# Nanobody design against a bacterial acylphosphatase

The target is a bacterial acylphosphatase, a small enzyme that hydrolyses acyl phosphates.

Target sequence: MKRFRCYFSGRVQGVGFRFYVERAALGFPGLTGFVRNLADGRVEVVAEAEGPVLDAFLEALRGGDLGRNVRRLEVLEEKATGAFADFRITF

Starting nanobody (VHH): QVQLQESGGGLVQAGGSLRLSCAASGRTDSLYARGWFRQAPGKEREFVAAVDQRPPVFYYADSVKGRFTISRDNAKNTVFLQMNSLKPEDTAVYYCAGWERPRASSFFSNPDYWGKGTQVTVSS

Structure prediction before any mutation:
Amino acid sequence: MKRFRCYFSGRVQGVGFRFYVERAALGFPGLTGFVRNLADGRVEVVAEAEGPVLDAFLEALRGGDLGRNVRRLEVLEEKATGAFADFRITF
Amino acid sequence: QVQLQESGGGLVQAGGSLRLSCAASGRTDSLYARGWFRQAPGKEREFVAAVDQRPPVFYYADSVKGRFTISRDNAKNTVFLQMNSLKPEDTAVYYCAGWERPRASSFFSNPDYWGKGTQVTVSS
Repeated sequence: MKRFRCYFSGRVQGVGFRFYVERAALGFPGLTGFVRNLADGRVEVVAEAEGPVLDAFLEALRGGDLGRNVRRLEVLEEKATGAFADFRITF
Repeated sequence: QVQLQESGGGLVQAGGSLRLSCAASGRTDSLYARGWFRQAPGKEREFVAAVDQRPPVFYYADSVKGRFTISRDNAKNTVFLQMNSLKPEDTAVYYCAGWERPRASSFFSNPDYWGKGTQVTVSS
């Protein structure tokens, strides 16, 4: 069980990107966390799952319809805490 | 076949900075990502940072967040690790690593290529 904290830059706000992330997360049972817009124009995704699941989730986001909107992605590995019951859009 | 050559290691006081370089040669167009691992005495080799060759994705271990920055110079087939605010616990052999294939698996494990390593020693 790991946690990724991800920062997406590019054309990622105002284009349905948070819904896109939430839909992708539904394809990964047991993946929990949140997605939100940041004031600086980035989107933050925090996800907890087994390492291979997290990697597949990120590849799904990069390869899907809005993946080409992403100019830059930073991924930070953190300790998982089990803090999330599901995956949600938040504020 | 890809060869990776590290440089820039050395001895530095705590709070100081070092910049590591890793030049790639050979079939460098086959690399999807390059990065850095480190191994302290008596410990397993651990991931530090990586950068993807597609639209750039930058990966960092939590232990180096905000202090280390990976960058690349594609014209020279070189990646860099800028290490700031160094601590004694950063003392390790730093290895350049390369991955040939995009994977569902994490870039935090299973590189296809390794450099020979360069020693970084941070004195208190």

Both chains are numbered sequentially, without an antibody numbering scheme. All structures and binding effects here come from computation, not measurement.

The site spans a target helix (G51 to R62) and neighbouring strands (K2, F4 and R71 to E78). Initially, binder P56, F58 and Y60 form backbone hydrogen bonds with target L73 and V75, binder D52 forms a salt bridge with target R62, and binder F108 rests against target F4 and E77.

Mutations always refer to the binder. Each candidate is built on and compared with the baseline, the best design so far.

## CDR2 and CDR3 along the strands and helix

The S105N/F108L variant is predicted to underperform the baseline. Binder S105 only grazes target D55, while F108 covers target F4 and E77, and the variant has no reliable pose. Leucine may be a poor substitute for a flat aromatic ring, though either mutation could be responsible.

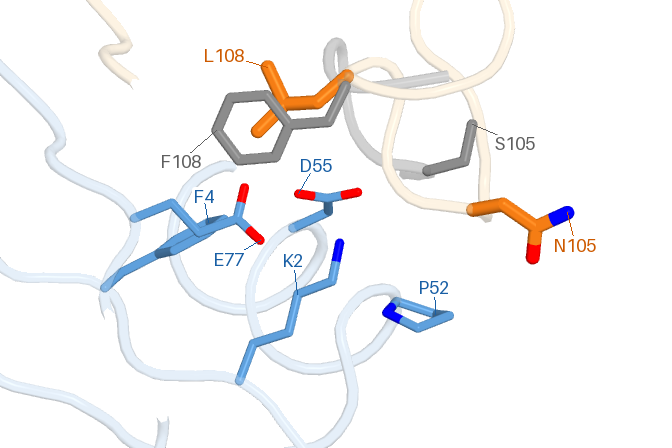
S105N/F108L near target F4, D55 and E77, with old side chains gray, new ones orange and target residues blue. Throughout, dashed lines are the polar contacts of just the one model drawn; the text counts only contacts that most of the models share.

Engineered into the baseline, P56L/F58M roughly preserves predicted binding, and the baseline stays. The binder's backbone hydrogen bonds to target L73 and V75 survive, and methionine lies against target R72 as phenylalanine does. Backbone pairing plausibly tolerates some variety in side chains.

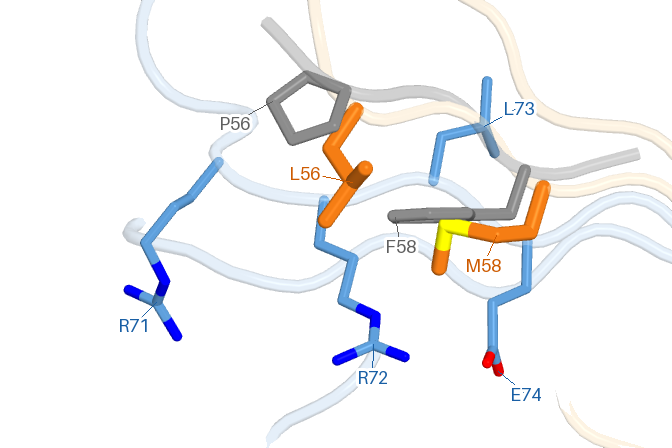
P56L/F58M beside target R71 to E74.

The R54K/F108V variant is a weaker predicted binder than the baseline and finds no dependable placement. Lysine keeps the charge of binder R54, which merely brushes target R62. Valine removes the ring lying on target F4 and E77, making it the likelier cause.

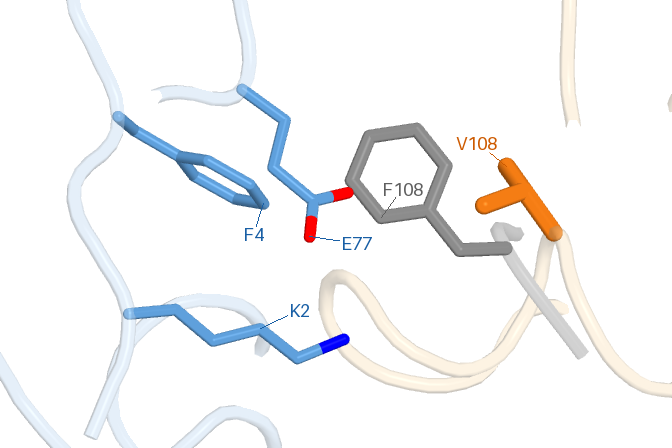
F108V near target K2, F4 and E77.

Predicted binding after D52Y/S105H is reduced, with no convincing pose. Tyrosine cannot reproduce the salt bridge from binder D52 to target R62, and histidine adds bulk near target D55.

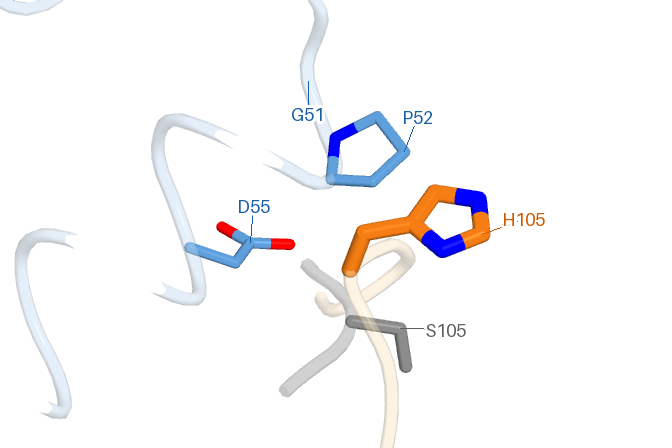
S105H near target G51, P52 and D55.

Under P55V/Y59Q, the interface is expected to weaken, and the binder's position becomes uncertain. Binder P55 lightly touches target R62 and V70, while Y59 packs against target V75. Glutamine probably offers that valine less nonpolar surface.

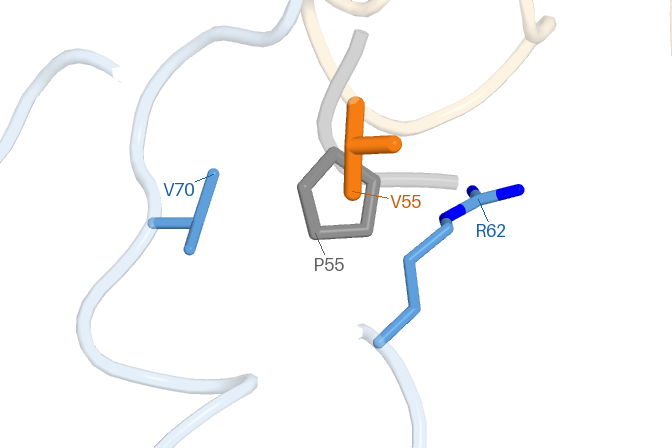
P55V, laid onto the earlier pose, near target R62 and V70.

The computed outcome for P55E/Y59V is a loss against the baseline, again without a trustworthy pose. Glutamate could in principle complement target R62, but the variant also gives up the tyrosine ring on target V75.

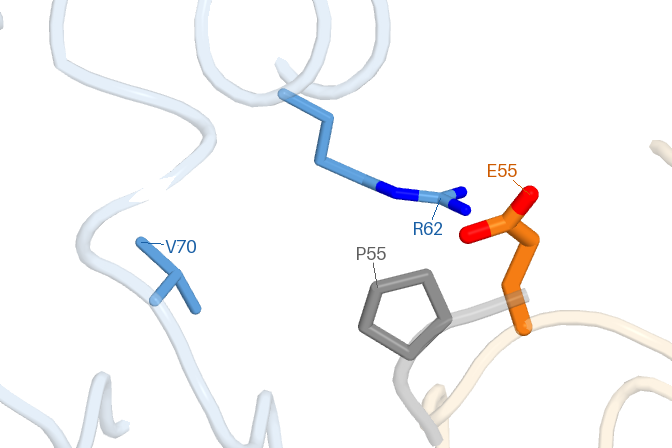
P55E near target R62 and V70.

The D52N/S106G variant is predicted to fall short of the baseline and does not dock reliably. Asparagine keeps aspartate's shape but lacks the charge that pairs with target R62. Glycine, replacing a serine that skims target D55, may also loosen CDR3.

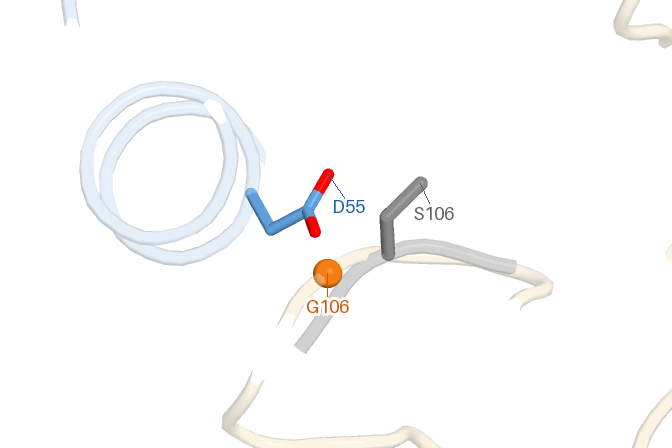
S106G, laid onto the earlier pose, near target D55.

Introducing A104Y/F108L loosens predicted binding and leaves the pose unresolved. Tyrosine may crowd the helix where binder A104 grazes target P52 and D55, while leucine again removes the ring from target F4 and E77.

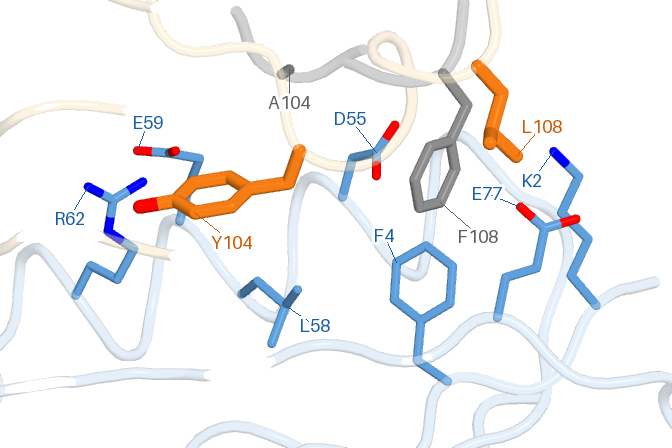
A104Y/F108L, laid onto the earlier pose, near target F4, D55, L58 and E77.

## The loops around target D55, E59 and R62

The Q53E/P102R variant is a stronger predicted binder and becomes the baseline. Neither original residue holds a steady target contact; afterwards, binder E53 just reaches target R62 and R102 still has none. Direct contacts do not explain the gain, though longer-range attraction or a change in loop shape might.

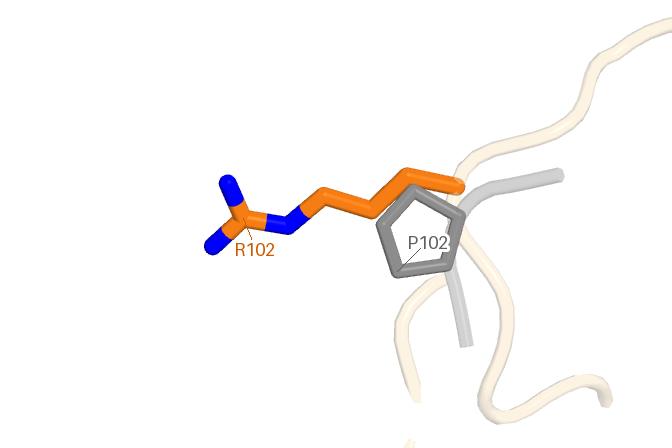
P102R, with the old binder laid onto the new pose and no target residue close enough to draw.

Modelled binding after E53K/S105N is reduced. In this baseline, binder S105 nestles against target K2 and G51 and hydrogen bonds to D55, whereas asparagine only skims target P52 and D55. Binder K53 loses the light touch on target R62, whose charge it now shares. Binder R102 gains contact with target E59, apparently too little to compensate.

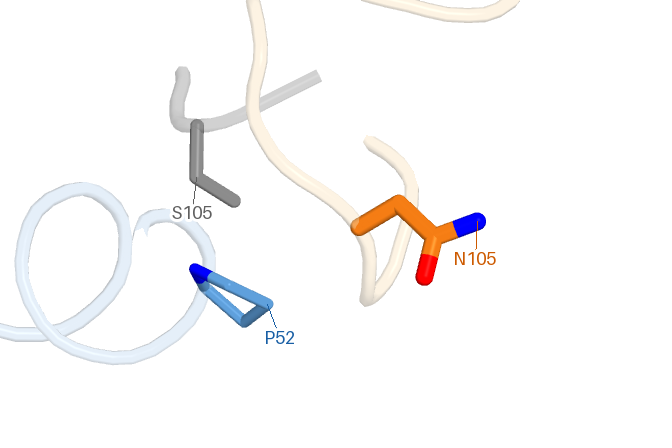
S105N near target P52, with the old binder laid onto the new pose.

Under P55E/P56D, the interface is predicted to strengthen, and both mutations are carried forward. Binder position 55 trades a backbone hydrogen bond with target R62 for a salt bridge. Binder P56 has no steady contact in this baseline, but D56 lies against target R72 and pairs its backbone with L73. Binder R102 also meets target E59. Acids plausibly suit this arginine-rich patch, so the earlier P55E/Y59V loss may reflect Y59V or the different baseline.

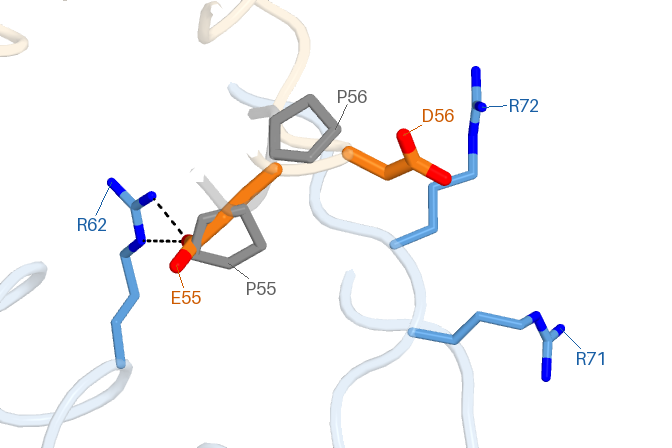
P55E/P56D beside target R62, R71 and R72.

The predicted outcome for T28V/R103K is a gain, making this the baseline. Binder position 28, in CDR1, has no steady target contact either way, and K103 grazes target D55 just as arginine does. Binder V57 even loses its packing on target R62, so the contacts leave the improvement unexplained.

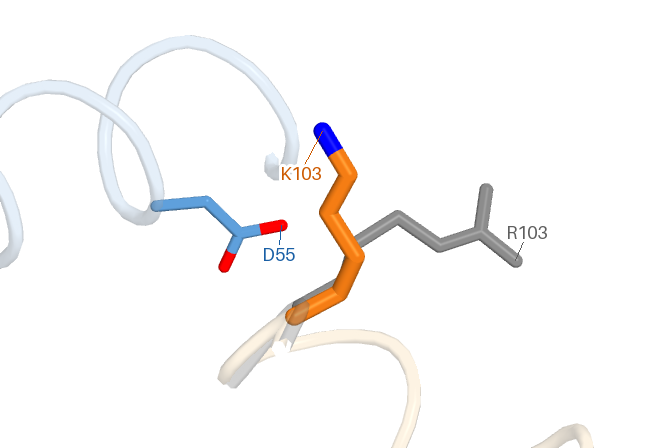
R103K near target D55.

The D56T/A104N variant underperforms the baseline in the prediction. Threonine keeps the backbone bond to target L73 but loses contact with R72. Asparagine gives up the packing and backbone hydrogen bond that binder A104 makes with target D55. The salt bridge from binder E55 to target R62 also disappears, and S105 loosens its hold on the helix. New contacts, including a hydrogen bond from binder Y32 to target E59, seem insufficient to offset this.

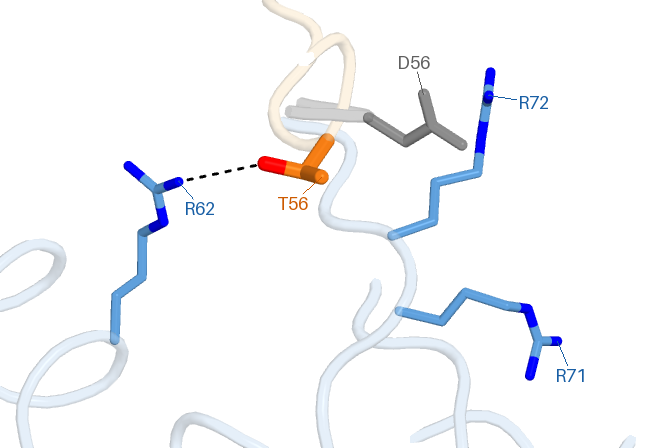
D56T beside target R62, R71 and R72.

Built into the baseline, V57I/R102N leaves predicted binding about the same and is not adopted. Isoleucine keeps valine's packing on target L73 and extends to R62. Asparagine gives up binder R102's salt bridge with target E59, but also removes a positive charge near target R62. These effects may cancel, along with lost contacts from binder D52 and D56 to target R62 and R72.

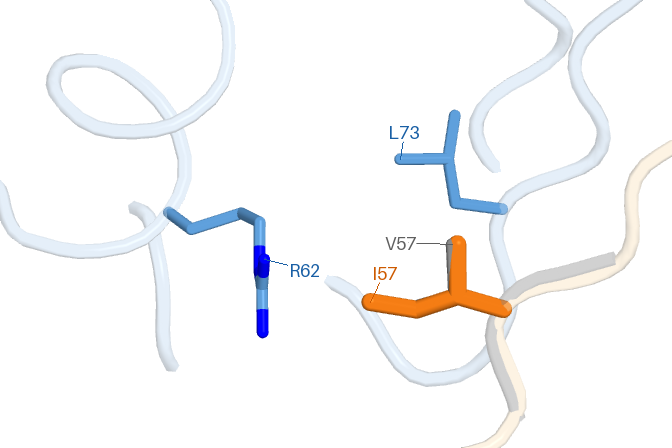
V57I beside target R62 and L73.

## The strand edge and the groove beside F4

The D52S/Y59R variant is a weaker predicted binder than the baseline. Serine drops the salt bridge to target R62. Binder R59 keeps tyrosine's contact with target V75, reaches F4 and forms salt bridges with target D55 and E77. However, binder R102 leaves target E59 and S105 stops packing on target G51, suggesting that the arginine disturbs CDR3.

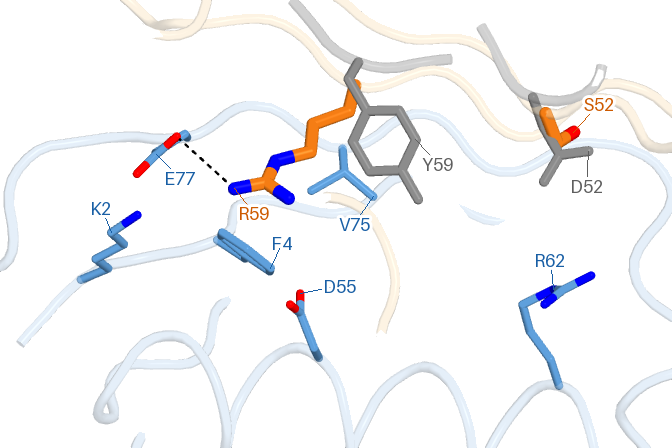
D52S/Y59R near target F4, D55, R62, V75 and E77.

Predicted binding after D56N/Y59R is reduced. Asparagine retains the backbone bond to target L73 but no longer packs on R72. Binder R59 makes the same salt bridges as before, and the same CDR3 contacts vanish, despite additions such as binder F47 on target E77. The repeat supports the inference that R59 gains its contacts at CDR3's expense.

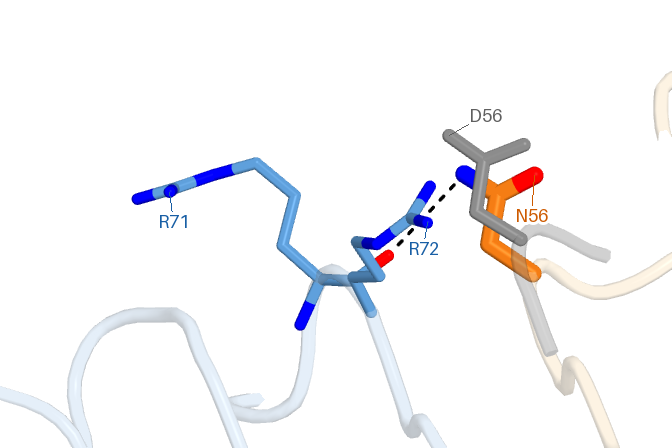
D56N beside target R71 and R72.

Under F58E/Y59M, the interface is expected to become far weaker, with no credible pose. In the baseline, binder F58 lies across target R72 and E74 while its backbone pairs with L73 and V75, and Y59 covers target V75. Both rings go at once, and glutamate may be repelled by target E74, unlike the neutral methionine tolerated earlier at position 58.

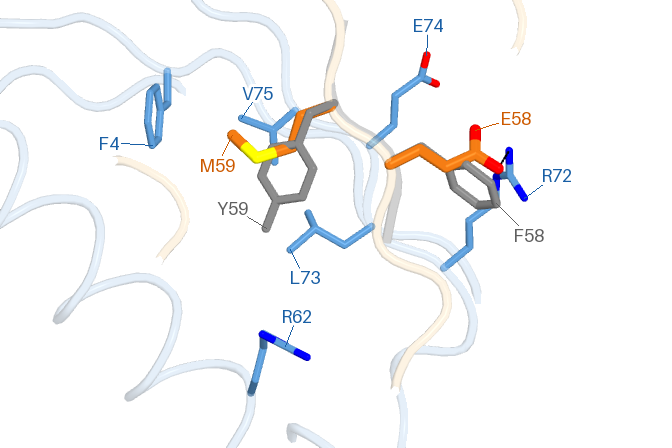
F58E/Y59M near target F4 and R72 to V75.

The computed outcome for V57I/A104P is a gain, and the pair joins the baseline. Binder I57 packs on target L73 as valine does. Proline gives up alanine's backbone hydrogen bond to target D55 but extends its packing from D55 to F4 and L58. Filling this largely nonpolar groove may outweigh the contacts that binder D52, D56 and F58 lose with target R62, R72 and E74, although neither mutation is tested alone.

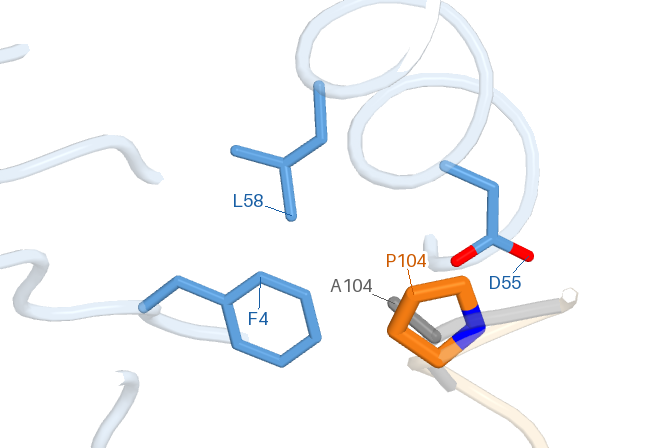
A104P beside target F4, D55 and L58.

The D52A/E53L variant is predicted to trail the baseline. Neither position holds a steady target contact before or after. Binder P104 slips off target L58, while D56 regains target R72 and R102 forms a salt bridge with target E59. The cause is unclear, but the removed acids may support loop shape or attract target arginines from a distance.

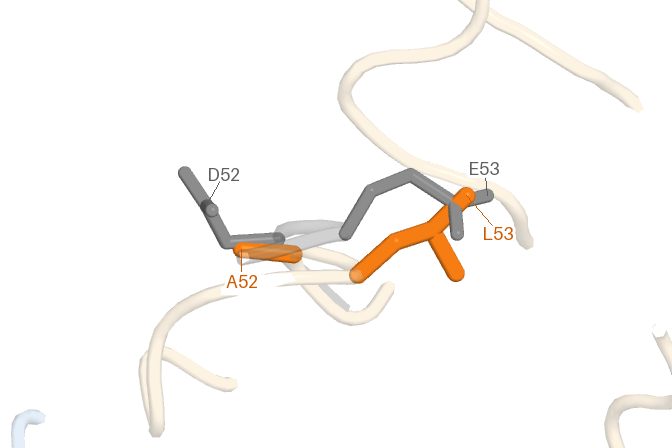
D52A/E53L, with no target residue close enough to draw.

## The resulting design

The best design carries T28V/Q53E/P55E/P56D/V57I/P102R/R103K/A104P. It is predicted to bind far better than the start, with a confidently modelled interface.

Final sequence: QVQLQESGGGLVQAGGSLRLSCAASGRVDSLYARGWFRQAPGKEREFVAAVDEREDIFYYADSVKGRFTISRDNAKNTVFLQMNSLKPEDTAVYYCAGWERRKPSSFFSNPDYWGKGTQVTVSS

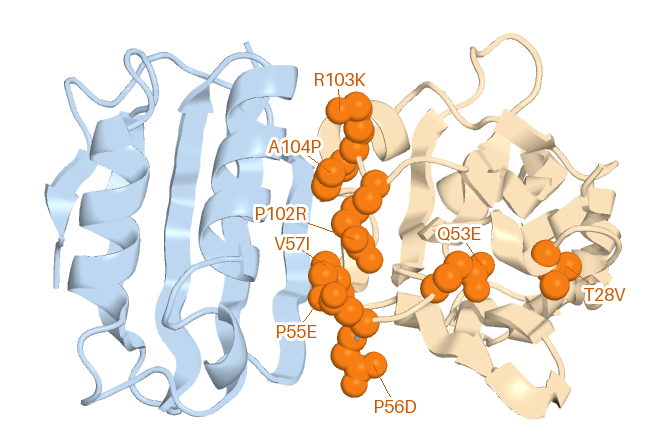
The whole final complex, with the target pale blue, the binder pale orange and side chains that differ from the start as orange spheres.

## What the target wants

The predictions favor a binder that pairs its backbone with target L73 and V75 through positions 56, 58 and 60. Around that pairing they favor an aliphatic residue at 57 on target L73, phenylalanine or perhaps methionine at 58 on target R72, and tyrosine at 59 on target V75. Acids at binder 55 and 56 suit the target arginines nearby, and those at 52 and 53 appear worth keeping even without steady contacts.

In CDR3, the predictions favor a compact nonpolar residue at 104, such as proline, against target F4 and L58. They also favor serine at 105, hydrogen bonding to target G51 and D55, and phenylalanine at 108 over target F4 and E77.

They disfavor large or polar replacements at binder 104, anything bulkier than serine at 105, smaller aliphatic residues at 108, and glutamate at 58. Every candidate replacing binder Y59 fares worse, even when arginine adds salt bridges. Because mutations come in pairs throughout, each of these preferences remains an inference.